User: A threonine sits between a lysine and two aromatic residues in a helix of my target, bacterial NADH-quinone oxidoreductase subunit C.

The target is: MLCFPSLYILYFPFRLPFYGRSFMGFENLAKLMKTYFGVEAEEYPQNRTAKTYLFKIQPEHIREVAKLLKENGFNFFHTLAPVDYSPKGRELELNYFFENLEEKVWVVIRTEIPLDNPEIDSIHDIYPALEACEREEWEKFGIQFKGHPRLKPMLLDDTLQGKWVQRKSYIPKPHRK

The starting minibinder is: QSRIDELKKIDKEGPKSYRRPALLEIIYLYIKSGDDEKADKYAEKFVDKYPETYDEPKEDSLKTVLNFIKELNQ

Co-folded model of the target and the binder:
Amino acid sequence: MLCFPSLYILYFPFRLPFYGRSFMGFENLAKLMKTYFGVEAEEYPQNRTAKTYLFKIQPEHIREVAKLLKENGFNFFHTLAPVDYSPKGRELELNYFFENLEEKVWVVIRTEIPLDNPEIDSIHDIYPALEACEREEWEKFGIQFKGHPRLKPMLLDDTLQGKWVQRKSYIPKPHRK
Amino acid sequence: QSRIDELKKIDKEGPKSYRRPALLEIIYLYIKSGDDEKADKYAEKFVDKYPETYDEPKEDSLKTVLNFIKELNQ
């Protein structure tokens, strides 16, 4: 019974009206983030290319937040930048960079996942450009992007295919961390 | 109504990260059904539970969350 009520909230009754442009874009995104998730926009001065705001979210909300971004004109995905805080921290920090090209505003979505079992829902279906980034970060950090259709070792698949056929009951991770 | 009952369970015993959005959807569904008394009840619960949402006194925050949800429905 632990469903995603925020998905339900976002799909039907809380979809943005396409008629209210004064309620679209960054301002509306910030209102939604604060009301639904209790998350404030923080200034992100490290990005000198454009005015940039940071939202720190819980990782289980990544899909809902991605949908809110898309609905508010953040159609352009720039990059995904993980930060590993080991050995002092036990978390992997994920930073997703998006832009609203019309407003010339960037948003960074920051979330933290445990290093010992790094999982987060994939958003490649919302932002197709993320497919390659999620695959790269899986290869680098072992992050399981749940729902990603192509989480396989790209180079190892051809080279080690015979080894895996012999060991069908065991699927090793692409690298150890 | 059965959706509202599910959302009440999520608010009461669901994962903490889903409880906040669940309360907001309860308010929305009562507004949509025309039950303003229950919408106000759950708006008050939301503001009591999450007083930091709108850096405002409680009475102003009640108006703010109700207006925000009504605007989303337009």

How do they meet?

Advisor: That threonine is the target's Thr35, which the binder approaches through helix 2, helix 4 and a loop. All structures and binding outcomes here are computer predictions, not laboratory measurements.

User: What does Glu71→Asp do in the binder's helix 4?

Advisor: Predicted affinity is about the same. The binder repositions, but neither acidic side chain keeps a steady contact with the target. The starting design stays.

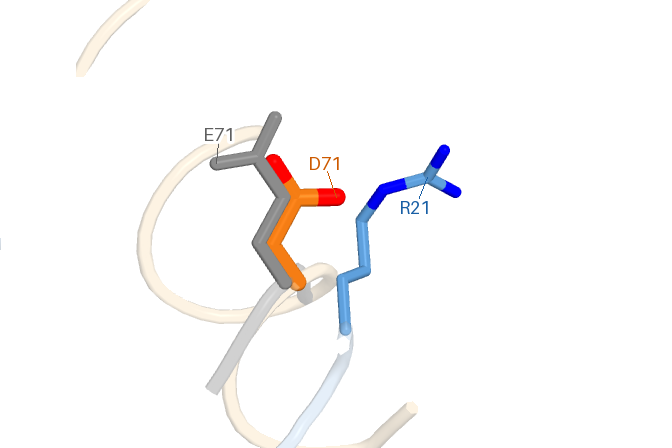
Glu71→Asp near target Arg21, with the old binder overlaid on the new pose, the old side chain gray, the new orange and target residues blue. In every panel, a dashed line is a polar contact in that particular model; the description keeps to bonds found in a majority of the models.

User: And Leu24→Val in helix 2, together with Leu72→Asn in helix 4?

Advisor: Predicted affinity rises, making this the best design so far. Val24 rests against the target's Thr35 and Tyr36, as leucine does. Position 72 trades a nonpolar contact with target Phe14 for a hydrogen bond to target Asn28. As the binder resettles, its Pro21 reaches target Phe37, while its Phe68 leaves target Tyr36. Neither change can be credited alone.

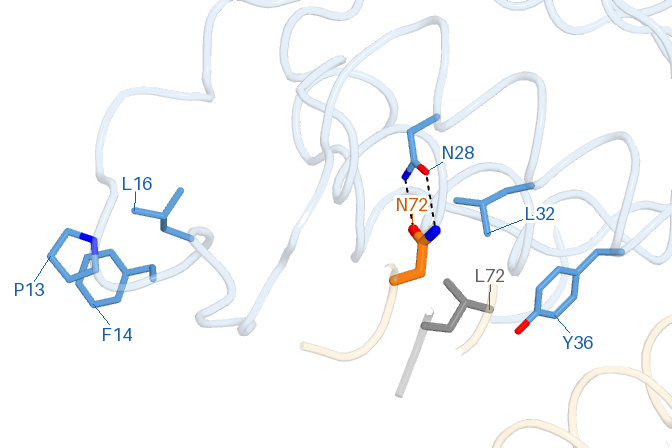
Leu72→Asn, with target residues including Phe14, Asn28 and Leu32.

User: Keeping both, what about Phe68→Trp in helix 4?

Advisor: This design is predicted to bind more weakly. Phenylalanine lies against the target's Lys31, Leu32 and Thr35, whereas tryptophan only grazes Asn28 and Lys31. The double ring may be too bulky to settle there.

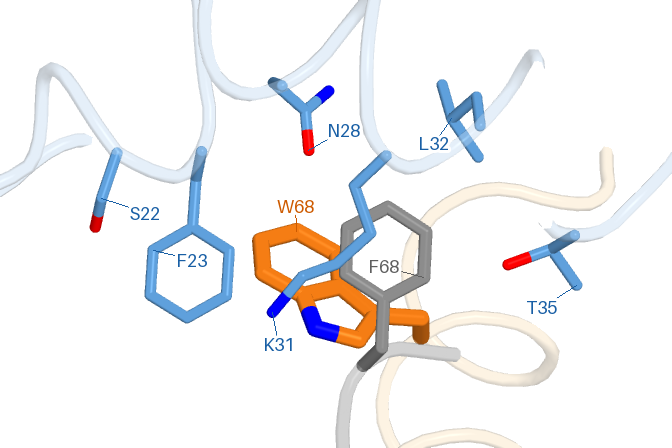
Phe68→Trp, with target residues including Asn28, Lys31, Leu32 and Thr35.

User: How does Tyr54→His fare in the loop?

Advisor: Predicted affinity is lower. Tyrosine hydrogen-bonds to the target's Thr35, while histidine merely brushes Lys34 in an altered pose. The shorter side chain probably cannot reach the same partner.

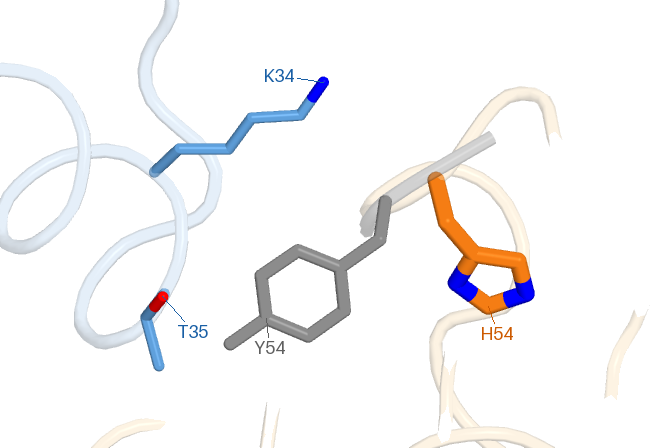
Tyr54→His beside target Lys34 and Thr35.

User: What happens with Arg20→His in helix 2?

Advisor: Predicted affinity falls sharply. Arginine hydrogen-bonds to the backbone of the target's Lys34 and Thr35 and lies along Tyr36, Phe37 and Gly38. Its positive tip suits the carbonyls exposed near a helix end. Histidine, shorter and mostly neutral, yields no reliable placement of the binder.

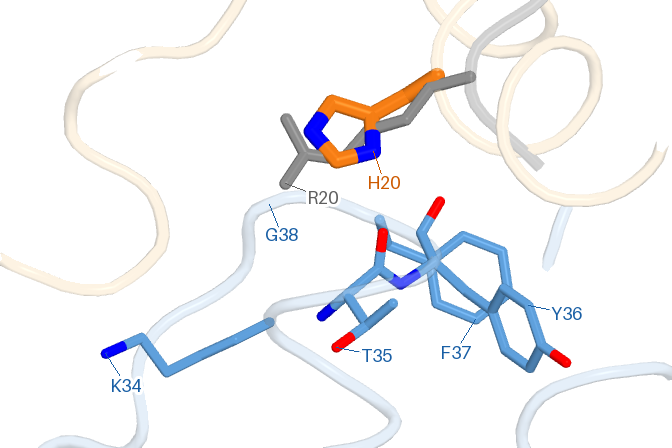
Arg20→His beside the target stretch from Lys34 to Gly38.

User: And Arg20→Thr?

Advisor: It is much less likely to bind, by the model, and has no dependable pose. Threonine can donate a hydrogen bond, but presumably falls well short of the target backbone that arginine reaches.

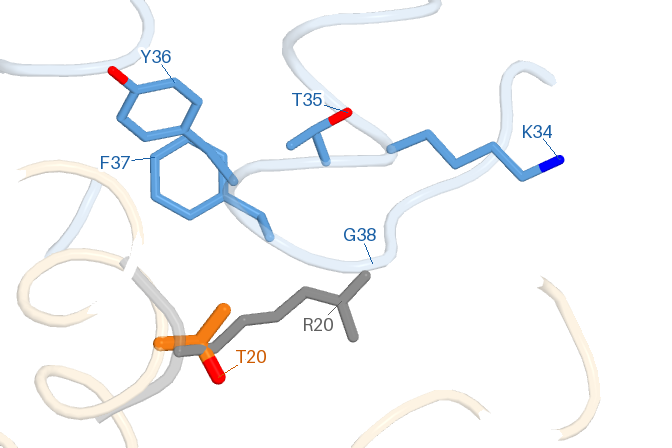
Arg20→Thr laid onto the earlier pose, beside target Lys34 to Gly38.

User: What does Phe68→Leu do?

Advisor: Predicted affinity is much higher, and this becomes the best design so far. Leucine meets the same target residues as phenylalanine: Lys31, Leu32 and Thr35. The binder adjusts, and its Asn72 now also touches target Leu32. The contacts alone hardly explain so large a gain, though a smaller nonpolar side chain may let the helices fit together better.

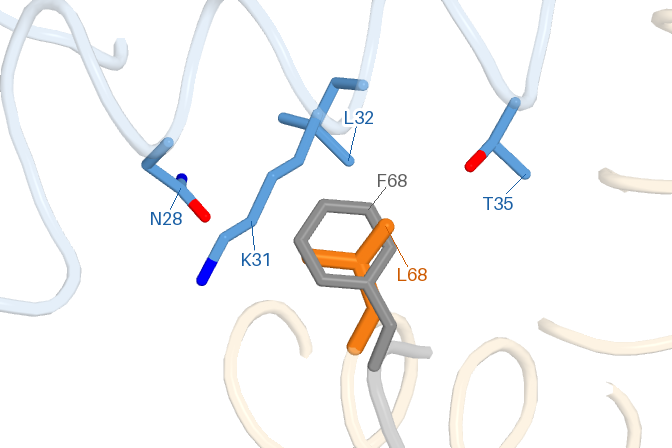
Phe68→Leu with target Asn28, Lys31, Leu32 and Thr35.

User: With Leu68 carried forward, what about Ser17→Ala in helix 2?

Advisor: Expect a far weaker binder. Serine hydrogen-bonds to the target's Glu60, and a backbone hydrogen bond links it to His61. Alanine has no hydroxyl to offer the glutamate, which may be why the model cannot place this design with confidence.

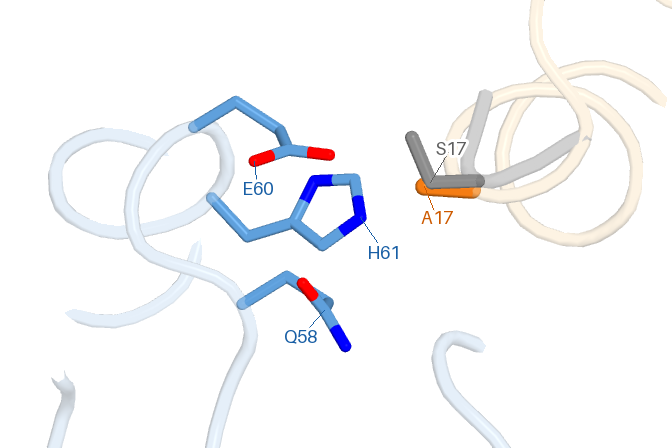
Ser17→Ala laid onto the earlier pose, with target Gln58, Glu60 and His61.

User: How about Ile69→Met in helix 4?

Advisor: It is predicted to bind more tightly and is now the best design so far. Isoleucine has no steady target contact, while methionine lightly touches the target's Leu32 and Tyr36. Its longer, flexible chain plausibly reaches the edge of this nonpolar patch without disturbing its neighbors.

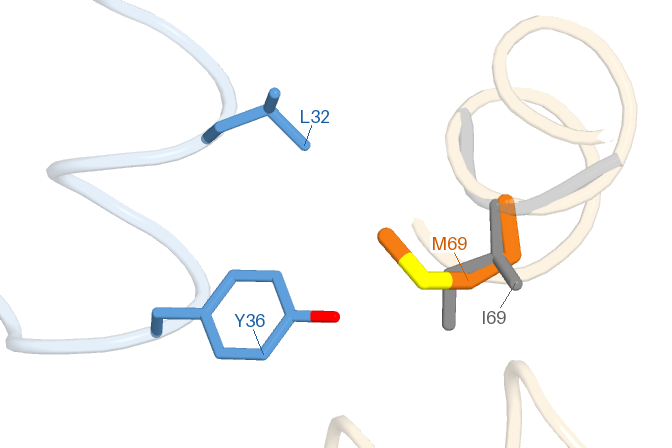
Ile69→Met near target Leu32 and Tyr36.

User: From there, Met69→Phe?

Advisor: Predicted affinity falls. The ring makes fuller contact with the target's Tyr36, but the binder moves, and its Asn72 loses both the hydrogen bond to target Asn28 and the contact with Leu32. The rigid ring seems to cost more nearby than it gains, so Met69 stays.

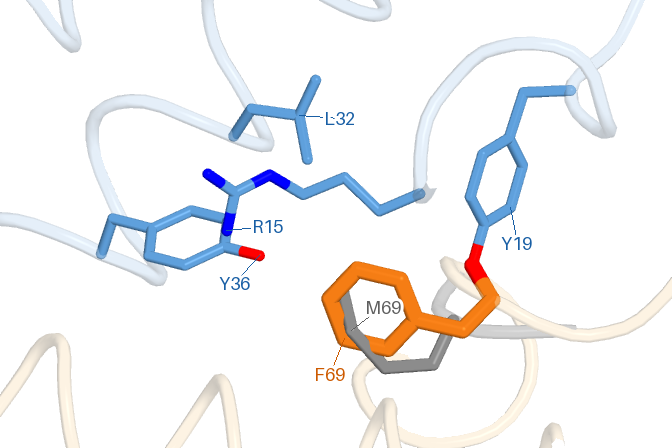
Met69→Phe with the old binder overlaid on the new pose, near target residues including Leu32 and Tyr36.

User: What does Pro21→Ile do in helix 2?

Advisor: Predicted affinity hardly changes. Proline touches the target's Phe37, and isoleucine adds Tyr36 and His61. In the adjusted pose, binder Tyr18 gains a hydrogen bond to the backbone of target Glu60, while binder Thr53 loses its backbone hydrogen bond with target Lys34. These may cancel out, and Pro21 is kept.

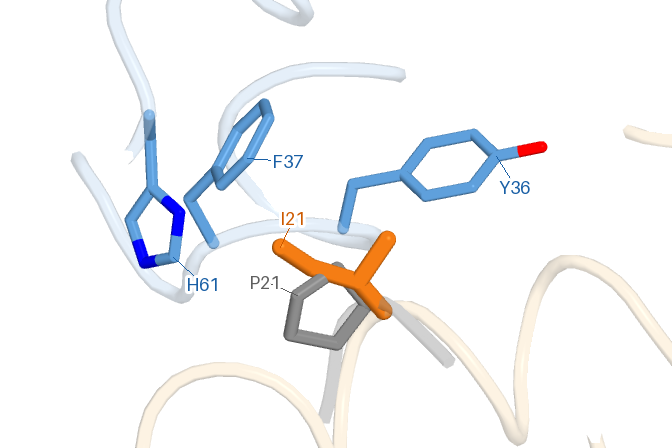
Pro21→Ile with target Tyr36, Phe37 and His61.

User: And Arg20→Trp?

Advisor: Predicted affinity is far lower, with no trustworthy pose. Tryptophan is large, but lacks the charge and multiple donors that arginine presents to the backbone of target Lys34 and Thr35. As with histidine and threonine, losing that arrangement is the likely cause.

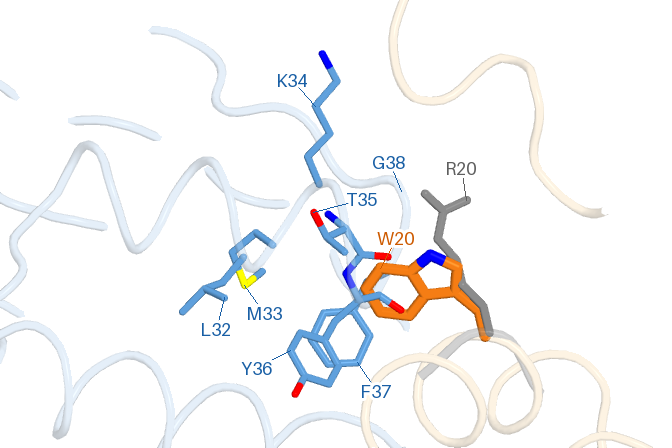
Arg20→Trp laid onto the earlier pose, beside target Leu32 to Gly38.

User: What about Tyr54→Ile, with Gln74→Arg at the binder's tail?

Advisor: The pair is much less likely to bind, by the model, which finds no convincing arrangement. Isoleucine cannot make tyrosine's hydrogen bond to target Thr35. Gln74 only skims target Arg21, and arginine there could bring like charges together. The histidine result makes losing Tyr54 a plausible cause, but the two effects cannot be separated.

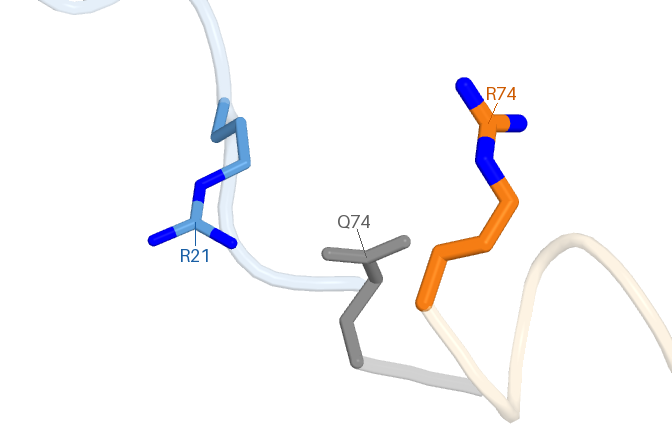
Gln74→Arg laid onto the earlier pose, near target Arg21.

User: How do Leu68→Arg and Asn72→Trp fare together?

Advisor: Predicted affinity falls steeply, and the binder's position becomes uncertain. Arginine puts a positive charge where leucine nestles against the target's Lys31, Leu32 and Thr35. Tryptophan puts a bulky ring where asparagine hydrogen-bonds to target Asn28. Either or both could be responsible.

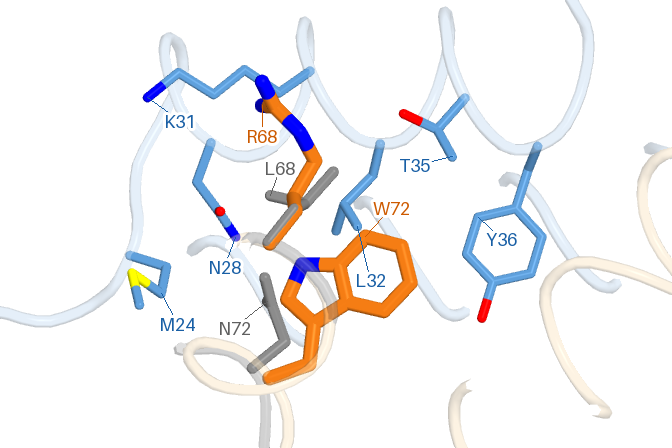
Leu68→Arg and Asn72→Trp laid onto the earlier pose, with target residues including Asn28, Lys31, Leu32 and Thr35.

User: And Ser17→Ala combined with Val24→Leu?

Advisor: This is expected to be a much weaker binder. Ala17 keeps the backbone hydrogen bond with target His61 but loses the bond to Glu60. Leu24, like valine, touches target Thr35 and Tyr36. The binder shifts, bringing its Arg20 against target Gly38 and its Met69 against Tyr36. However, its Glu25 and Asn72 lose their hydrogen bonds to target Tyr36 and Asn28, and its Phe46 leaves target Thr35. Ser17→Ala alone already lowers predicted affinity greatly, so leucine's share is unclear.

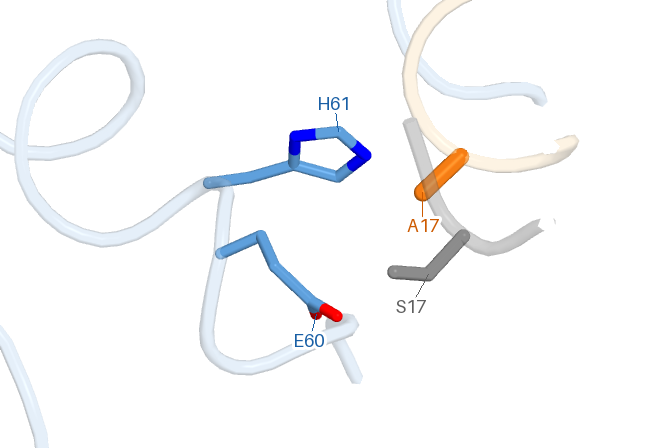
Ser17→Ala beside target Glu60 and His61.

User: Which design is best overall?

Advisor: The one carrying Leu24→Val, Phe68→Leu, Ile69→Met and Leu72→Asn. It has a confidently modelled interface and is predicted to bind far more tightly than the starting design.

Its sequence is: QSRIDELKKIDKEGPKSYRRPALVEIIYLYIKSGDDEKADKYAEKFVDKYPETYDEPKEDSLKTVLNLMKENNQ

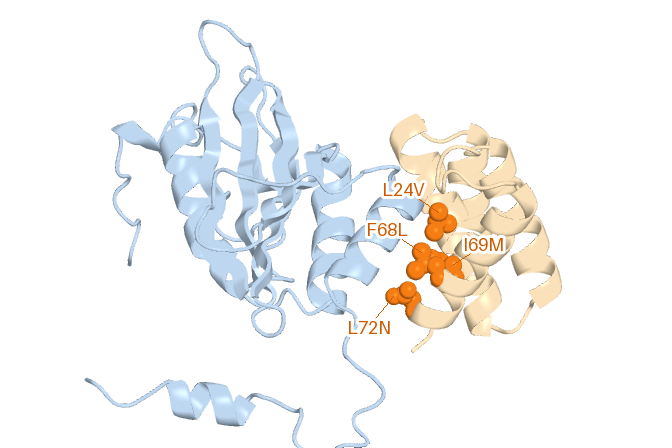
The final complex, with the target pale blue, the binder pale orange and side chains that differ from the start as orange spheres.

User: What does this target want from a binder?

Advisor: The predictions favor three polar anchors on the binder: Arg20 reaching the backbone of target Lys34 and Thr35, Ser17 offering a hydroxyl to target Glu60, and Tyr54 hydrogen-bonding to target Thr35. Every design replacing one of them has lower predicted affinity.

Along the target's Lys31, Leu32, Thr35 and Tyr36, they favor nonpolar side chains of moderate size, with leucine at binder position 68 and flexible methionine at 69. Val24 and Asn72, which bonds to target Asn28, are favored as a pair. Binder positions 21 and 71 tolerate the changes tried. The predictions argue against aromatic bulk at 68 or 69, against combining Arg68 with Trp72, and against gaining one contact at the expense of neighboring hydrogen bonds.